Changing an antibody Fv against a Vibrio DUF465 protein

The target is a DUF465 domain-containing protein from Vibrio.

Target sequence: MNKEVLEVEKEELLGLIRIHQAIIEELDNYDNLVLKSAATRRKKKVVELEKELQAIEMALVIMKEAS

Starting Fv, with each chain numbered sequentially: VH: QVQLQQSGPELVKPGASVKMSCKASGYTFTDYLMGWVKQRTGQGLEWIGEIRPETGFVYYNEKFKDKATLTADKSSNTAYMQLSSLTSEDSAVYFCARRDSYDPRGFDYWGQGTTVTVSS VL: DIELTQSPASLSASVGETVTITCRASGNIKNALAWYQQKQGKSPQLLVYKASKLADGVPSRFSGSGSGTQYSLKINSLQPEDFGSYYCQHYSYSYPSTFGGGTKLEIK

Co-folded model of the target and the binder:
């Protein structure tokens, strides 16, 4: 596992989270069941992306401790 | 009844570390983000960061990224904050406060605060 | 980062008066704005969220308004228990959260 590859993946996942969060904030301003349901699906996607990020963070910590 | 119970006051020396706790009850711990807020005596509020207990992922204020470490233990419904390399600037009251993960709002419930005093 | 400029920094008013506190954001926060009351020695308490929605148990003499970058908290018919400090906060997931500098409200 290459440290530089993990850092790039980390930055890409953070970018995806920010995109979803911006869309969620826009959708949550509407009192509309379809838009609220779409916002809920994106909130769940943010949770999935955070789990991937946490796994990357743990891997980077392990590499740092081994060096 | 939602309750956030924080650990007691800390008197610590410069250069040391301190770890404080925030025990949640009366709600589903993993449905809310847990935030941490600093308030120096007679001053305003500073956002330190937030953790999602479900994932352990932390969103930090850049100012506090090298000072604070946020963790959560889902089995005990407890969030923690560790402050490192303490200086007099870290003397403050520190609050935990929850925020809805699914319906964005401000912090609707706050802990009572933990006072940290850094003395020479 | 979004900076919140809160004014006035302090305010003195009599019981029964109406006061307005303002919060200006350095960028559009899309109504992700909250107001808090903090009494001396106590934790902050949420008053308003989403710019204009009252939190549970908050008296109707409090109201929030605004959009985009300009937001206000209005307190009608001040009561003695309303003195203390007031803070605005943005809580947008897209940006680190920040608080305004606070307004100290003193009752004459």
């Amino acid at each position: 596992m290459n440290k530089e590859v993990l850092e790039v993946e980390k930055e890409e996942l953070l970018g995806l989270i920010r995109i979803h969060q911006a869309i969620i904030e826009e959708l949550d301003n509407y009192d509309n069941l379809v838009l609220k349901s779409a916002a809920t699906r994106r909130k769940k996607k943010v949770v999935e992306l955070e789990k991937e990020l946490q796994a990357i963070e743990m891997a980077l910590v392990i590499m740092k401790e081994a060096s | 009844q939602v309750q956030l119970q924080q650990s007691g006051p800390e008197l610590v020396k410069p250069g040391a570390s301190v770890k404080m706790s925030c025990k949640a009850s009366g709600y589903t711990f993993t449905d809310y983000l847990m935030g941490w807020v600093k308030q120096r005596t007679g001053q305003g509020l500073e956002w330190i960061g937030e953790i999602r207990p479900e994932t352990g992922f932390v969103y930090y204020n850049e100012k506090f990224k090298d000072k604070a470490t946020l963790t959560a233990d889902k089995s005990s419904n407890t969030a923690y904050m560790q402050l490192s390399s303490l200086t007099s600037e870290d003397s403050a009251v520190y609050f935990c406060a929850r925020r809805d993960s699914y319906d964005p709002r401000g912090f609707d419930y706050w802990g009572q605060g933990t006072t940290v005093t850094v003395s020479s | 980062d979004i900076e919140l400029t809160q004014s006035p920094a302090s305010l003195s008013a009599s019981v029964g008066e109406t006061v307005t506190i303002t919060c200006r954001a350095s960028g559009n926060i899309k109504n992700a704005l909250a107001w808090y009351q903090q009494k001396q020695g106590k934790s902050p308490q949420l008053l308003v969220y989403k710019a204009s929605k009252l939190a549970d148990g908050v008296p109707s003499r409090f109201s929030g308004s605004g959009s985009g970058t300009q937001y206000s908290l209005k307190i009608n018919s001040l009561q003695p228990e309303d003195f203390g400090s007031y803070y605005c906060q943005h809580y947008s997931y897209s940006y680190p959260s920040t608080f305004g500098g606070g307004t100290k409200l003193e009752i004459k």

All structures here, and the effect of every change, are computed predictions rather than measurements.

The first candidate puts tryptophan in place of heavy-chain Phe57. Computed binding goes down sharply. In the starting design, this CDR-H2 phenylalanine rests against target Leu14, Glu50 and Leu53; with tryptophan, no reliable complex is predicted. The larger ring may not fit, and the start remains the incumbent, the best design so far.

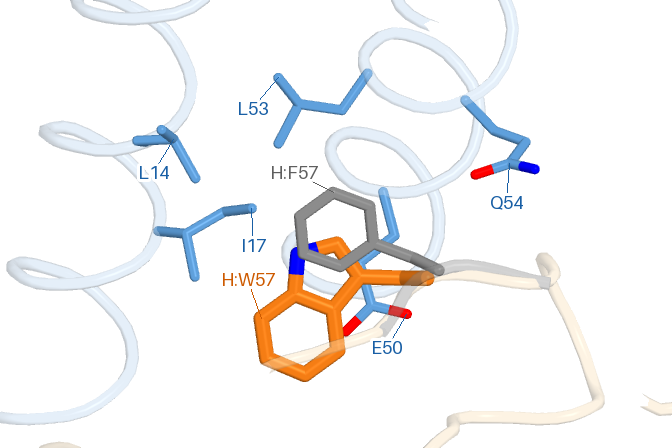
Tryptophan in place of heavy-chain Phe57, overlaid on the earlier pose, with the old side chain gray, the new one orange and target residues, including Leu14, Glu50 and Leu53, blue. These views use one predicted model apiece and draw its polar contacts as dashes; the discussion ignores those that don't recur across predictions.

Next come leucine in place of heavy-chain Phe57 and glutamate in place of light-chain Tyr95. Computed binding falls far below the incumbent's. The ring at 57 is gone, Tyr95 had no stable contact to lose, and the Fv's placement becomes uncertain. Either change could be responsible.

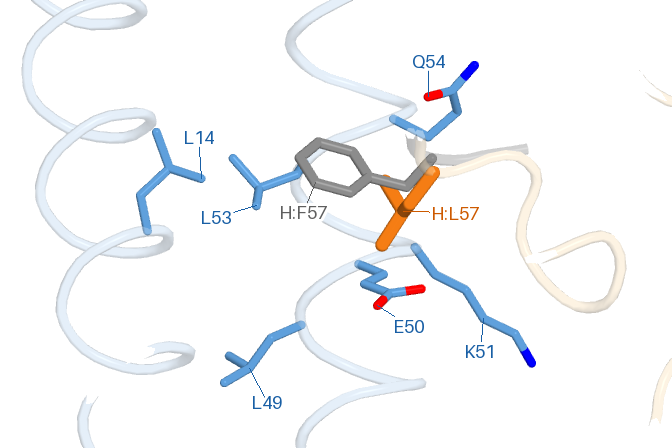
Leucine in place of heavy-chain Phe57, overlaid near target Leu14, Glu50 and Leu53.

Another candidate combines phenylalanine in place of heavy-chain Tyr102, serine in place of heavy-chain Asp103 and lysine in place of light-chain Ala32. Computed binding goes up. Tyr102 touched only target Lys43, whereas Phe102 also reaches the hydrophobic Ile24, Val46 and Val47. Asp103 grazed target Lys43, and Ser103 makes no lasting contact. Lys32 forms a salt bridge with target Glu25 that alanine could not, while light-chain Lys30 loses its bridge to target Glu26. Nonpolar packing and better charge matching may both help, and all three changes enter the new incumbent.

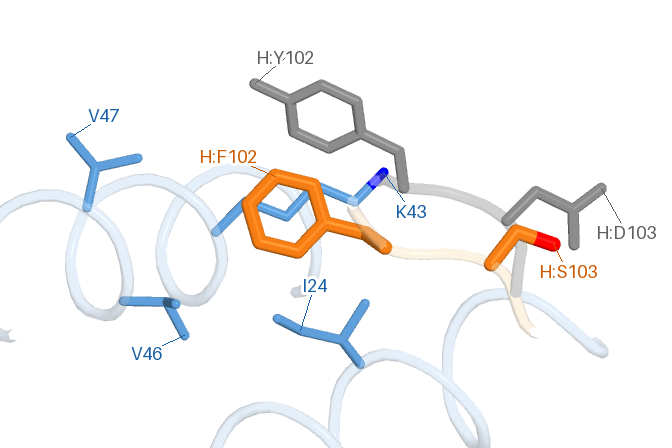
Phenylalanine and serine in place of heavy-chain Tyr102 and Asp103, with target Ile24, Lys43, Val46 and Val47.

With threonine in place of heavy-chain Tyr59, serine in place of light-chain Lys32 and methionine in place of light-chain Tyr93, computed binding goes down. Thr59 loses the tyrosine's hydrogen bond and packing with target Glu50, and Ser32 loses the bridge to target Glu25. Met93 adds backbone hydrogen bonds to target Gln21 and Glu25, apparently too little to compensate.

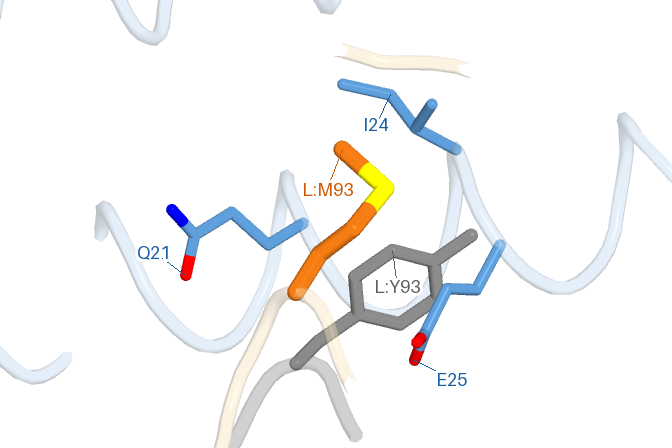
Methionine in place of light-chain Tyr93, with target Gln21, Ile24 and Glu25.

Leucine in place of heavy-chain Phe57 is now paired with aspartate in place of light-chain Tyr93. Computed binding drops steeply, leaving no dependable structure. Both changes remove rings that lay against the target, and Asp93 may also be repelled by target Glu25.

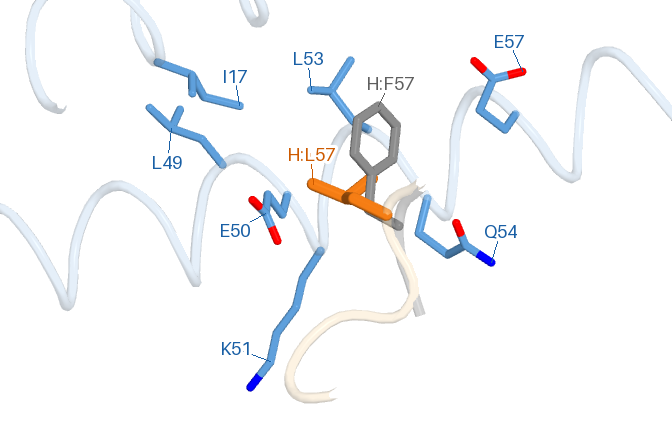
Leucine in place of heavy-chain Phe57, overlaid near target Glu50, Leu53 and Gln54.

The next candidate has threonine in place of heavy-chain Val58, proline in place of light-chain Lys32 and isoleucine in place of light-chain Ser94. Computed binding goes far down. Val58 had no regular partner and Ser94 touched target Arg18, but the new contacts cannot be read reliably. Proline cannot keep the bridge to target Glu25 and might distort its loop.

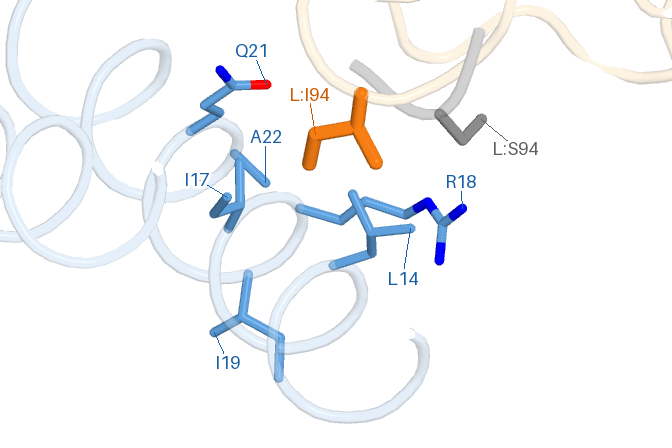
Isoleucine in place of light-chain Ser94, overlaid near target Ile17, Arg18 and Gln21.

Isoleucine in place of heavy-chain Leu33 comes with alanine in place of heavy-chain Ser101. Computed binding rises, making this the incumbent. Neither position consistently touches the target before or after, so the contacts do not explain the gain.

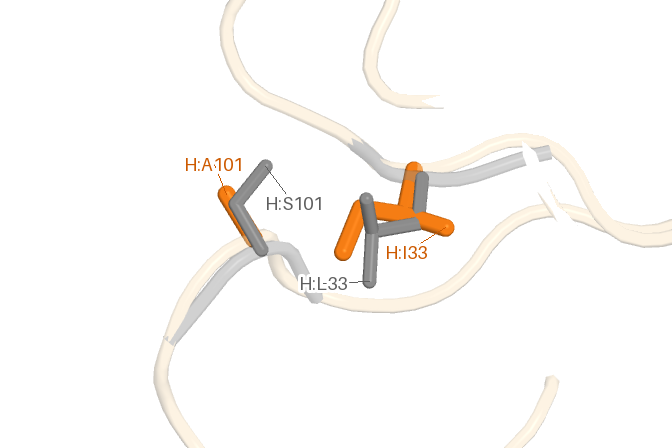
Isoleucine and alanine in place of heavy-chain Leu33 and Ser101, with no target residue close enough to draw.

Arginine in place of heavy-chain Gly56, tyrosine in place of heavy-chain Phe102 and arginine in place of light-chain Tyr93 send computed binding down a long way. Position 56 still only grazes target Gln54. Tyr102 loses target Ile24 and Val46, while Arg93 approaches the like charge of target Lys43. The Fv shifts, breaking the salt bridges from light-chain Lys32 and Lys50 to target Glu25 and Asp28, respectively. Any of these effects could contribute.

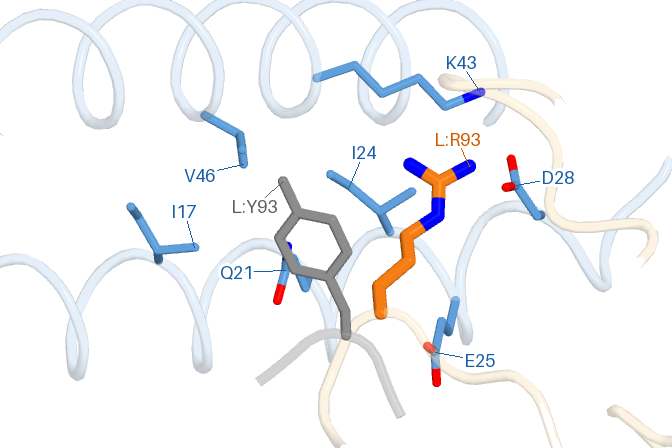
Arginine in place of light-chain Tyr93, with target Gln21, Glu25 and Lys43.

Leucine in place of light-chain Tyr93 is tried alone, and computed binding goes down. Tyrosine lay against target Gln21; leucine keeps that contact, reaches target Ile24 and Glu25, and gains a backbone hydrogen bond. These contacts do not account for the decline, a reminder that touching more of the target need not help.

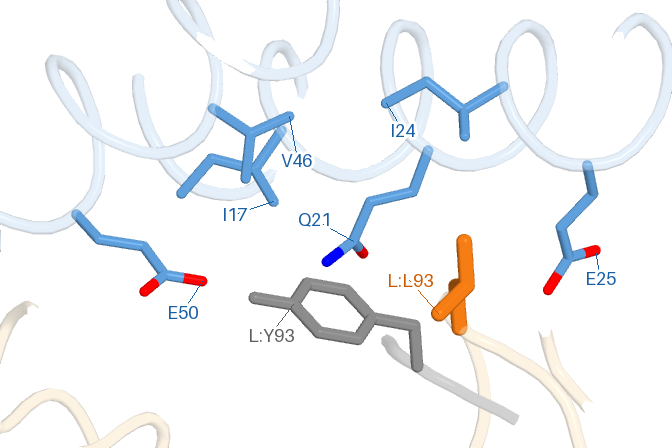
Leucine in place of light-chain Tyr93, with target Gln21, Ile24 and Glu25.

The following candidate carries tyrosine in place of heavy-chain Arg52, arginine in place of light-chain Lys50 and leucine in place of light-chain Ser94. Computed binding plunges, and no trustworthy arrangement emerges. In the incumbent, Arg52 pairs with target Glu50, Lys50 pairs with target Asp28, and Ser94 brushes target Arg18. Losing the charge of Arg52 is a plausible cause, though not an isolated one.

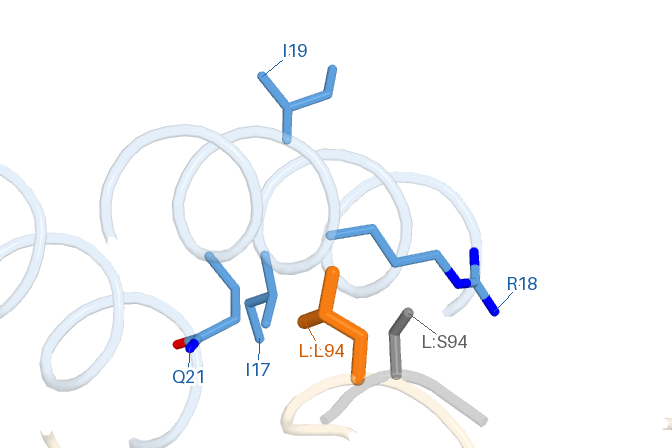
Leucine in place of light-chain Ser94, overlaid near target Ile17, Arg18 and Gln21.

With methionine in place of heavy-chain Tyr59 as the only change, computed binding falls. The tyrosine's packing and hydrogen bond with target Glu50 vanish, the Fv moves, and light-chain Lys32 loses its salt bridge. New contacts elsewhere do not make up the difference. Threonine also lost Glu50, which suggests that the ring and its hydroxyl together suit this spot.

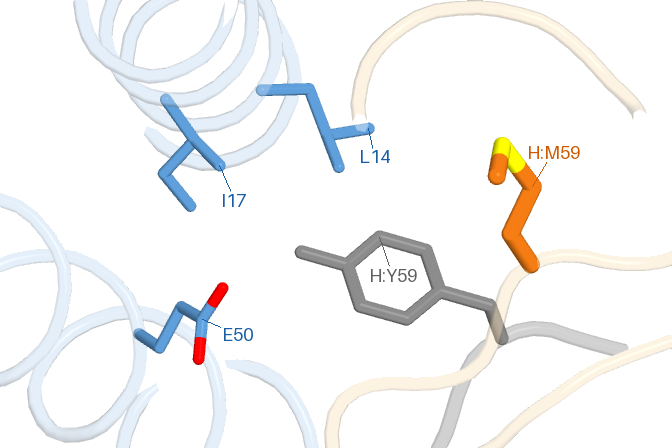
Methionine in place of heavy-chain Tyr59, with target Leu14, Ile17 and Glu50.

Next is aspartate in place of light-chain Tyr91. Computed binding goes up, and the candidate becomes the incumbent. Neither residue holds a contact with the target, but heavy-chain Arg105 gains a salt bridge to target Asp28. The effect may be indirect, with the aspartate helping to position that arginine.

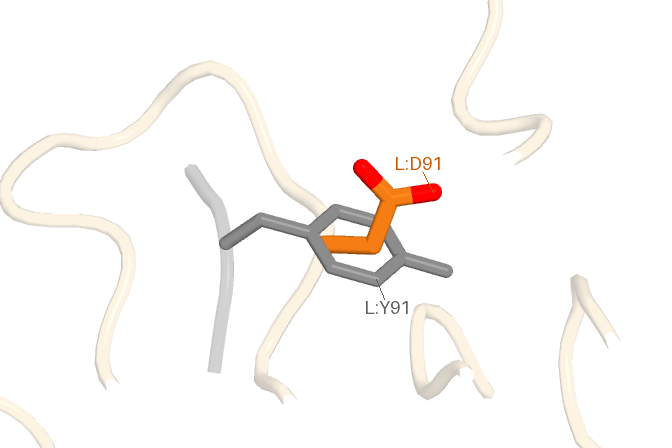
Aspartate in place of light-chain Tyr91, with no target residue close enough to draw.

Tyrosine in place of heavy-chain Phe102 and aspartate in place of heavy-chain Ser103 restore two starting residues. Computed binding declines. Tyr102 keeps the packing on target Ile24, Lys43 and Val46, but Asp103 loses serine's hydrogen bond to target Asp28. Heavy-chain Arg105 and light-chain Lys50 also lose their bridges to Asp28. Repulsion between the aspartates is a reasonable inference, although the changes are not separated.

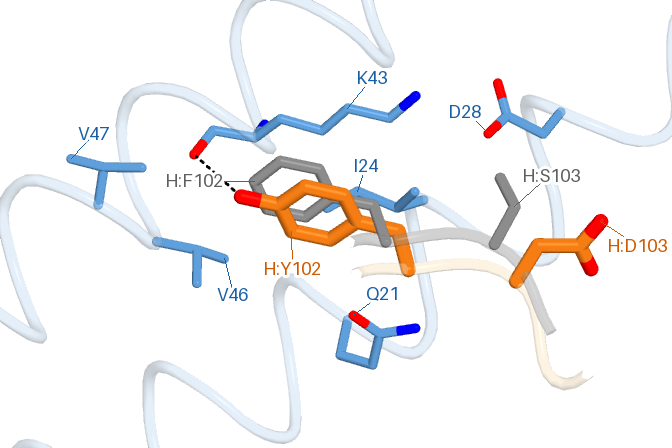
Tyrosine and aspartate in place of heavy-chain Phe102 and Ser103, with target Ile24, Asp28, Lys43 and Val46.

Three heavy-chain changes follow: aspartate in place of Thr55, serine in place of Phe102 and arginine in place of Pro104. Computed binding goes down heavily, and the complex is too uncertain to interpret. Thr55 hydrogen-bonded to target Glu50, which would probably repel aspartate. Serine lacks the nonpolar bulk of Phe102, and replacing Pro104, which only skimmed target Glu25 and Asp28, may reshape CDR-H3.

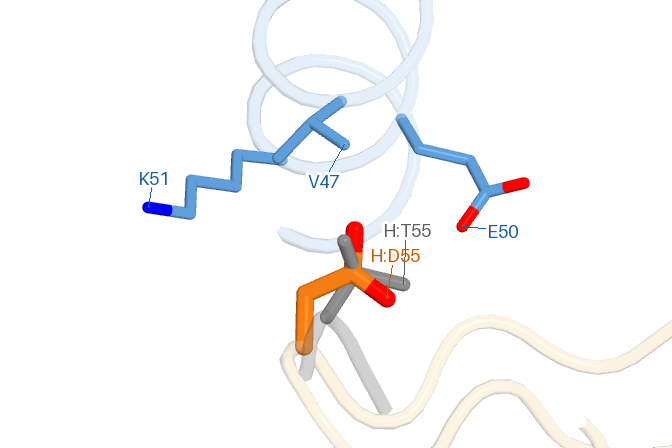
Aspartate in place of heavy-chain Thr55, overlaid near target Val47, Glu50 and Lys51.

Proline in place of heavy-chain Phe57 and leucine in place of heavy-chain Ser103 take computed binding down. Pro57 retains target Glu50 and Leu53 but no longer reaches Gln54 or Glu57, and heavy-chain Tyr59 lets go of target Glu50. Leu103 touches target Asp28 without serine's hydrogen bond. Losses at either site could matter.

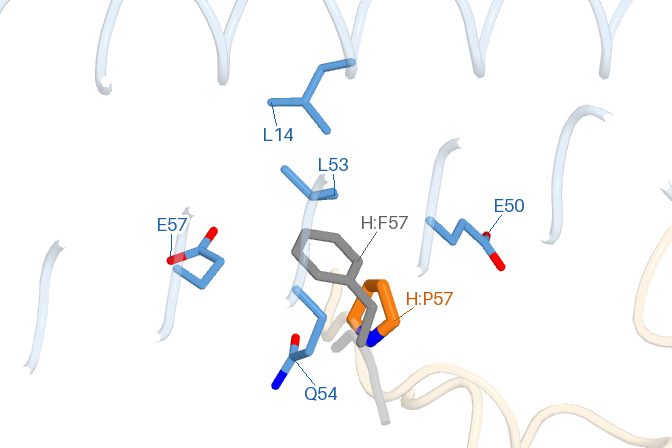
Proline in place of heavy-chain Phe57, with target Glu50, Leu53, Gln54 and Glu57.

Tyrosine in place of heavy-chain Phe57 leaves computed binding about level. The ring loses target Gln54 but still lies against Glu50, Leu53 and Glu57. The added hydroxyl seems tolerated without benefit, so the incumbent stays.

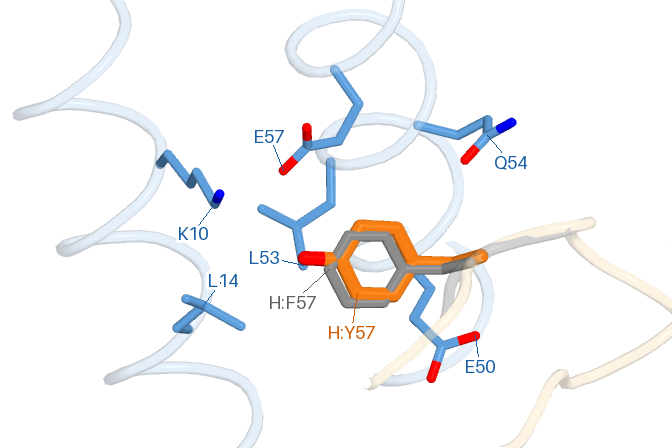
Tyrosine in place of heavy-chain Phe57, with target Glu50, Leu53, Gln54 and Glu57.

The best design overall carries heavy-chain Ile33, Ala101, Phe102 and Ser103 with light-chain Lys32 and Asp91. Its computed binding is far above the start's, and its interface is predicted with confidence.

Final Fv: VH: QVQLQQSGPELVKPGASVKMSCKASGYTFTDYIMGWVKQRTGQGLEWIGEIRPETGFVYYNEKFKDKATLTADKSSNTAYMQLSSLTSEDSAVYFCARRDAFSPRGFDYWGQGTTVTVSS VL: DIELTQSPASLSASVGETVTITCRASGNIKNKLAWYQQKQGKSPQLLVYKASKLADGVPSRFSGSGSGTQYSLKINSLQPEDFGSYYCQHDSYSYPSTFGGGTKLEIK

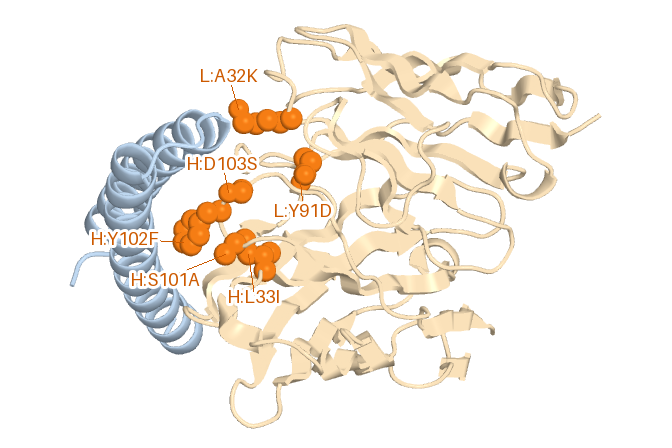
The final complex, with the target pale blue, the binder pale orange and side chains that differ from the start as orange spheres.

The predictions favor a binder that surrounds target Glu50 with heavy-chain CDR-H2: a positive Arg52, hydrogen-bonding Thr55 and Tyr59, and phenylalanine or tyrosine at 57, extending over target Leu53. They also favor an aromatic ring at heavy-chain 102 against target Ile24, Lys43 and Val46, and tyrosine at light-chain 93 against target Gln21. The target's other contacted acids appear to want positive or neutral polar partners: light-chain Lys32 for Glu25, and light-chain Lys50 with heavy-chain Ser103 and Arg105 for Asp28. Away from direct contact, light-chain Asp91 and the pair of heavy-chain Ile33 and Ala101 raise computed binding.

Single changes argue against tryptophan at heavy-chain 57, methionine at heavy-chain 59 and leucine at light-chain 93. Less directly, since the evidence comes from combined changes, the predictions disfavor acidic side chains beside target Glu25, Asp28 or Glu50, a positive charge near target Lys43, and the removal of interface rings or salt bridges.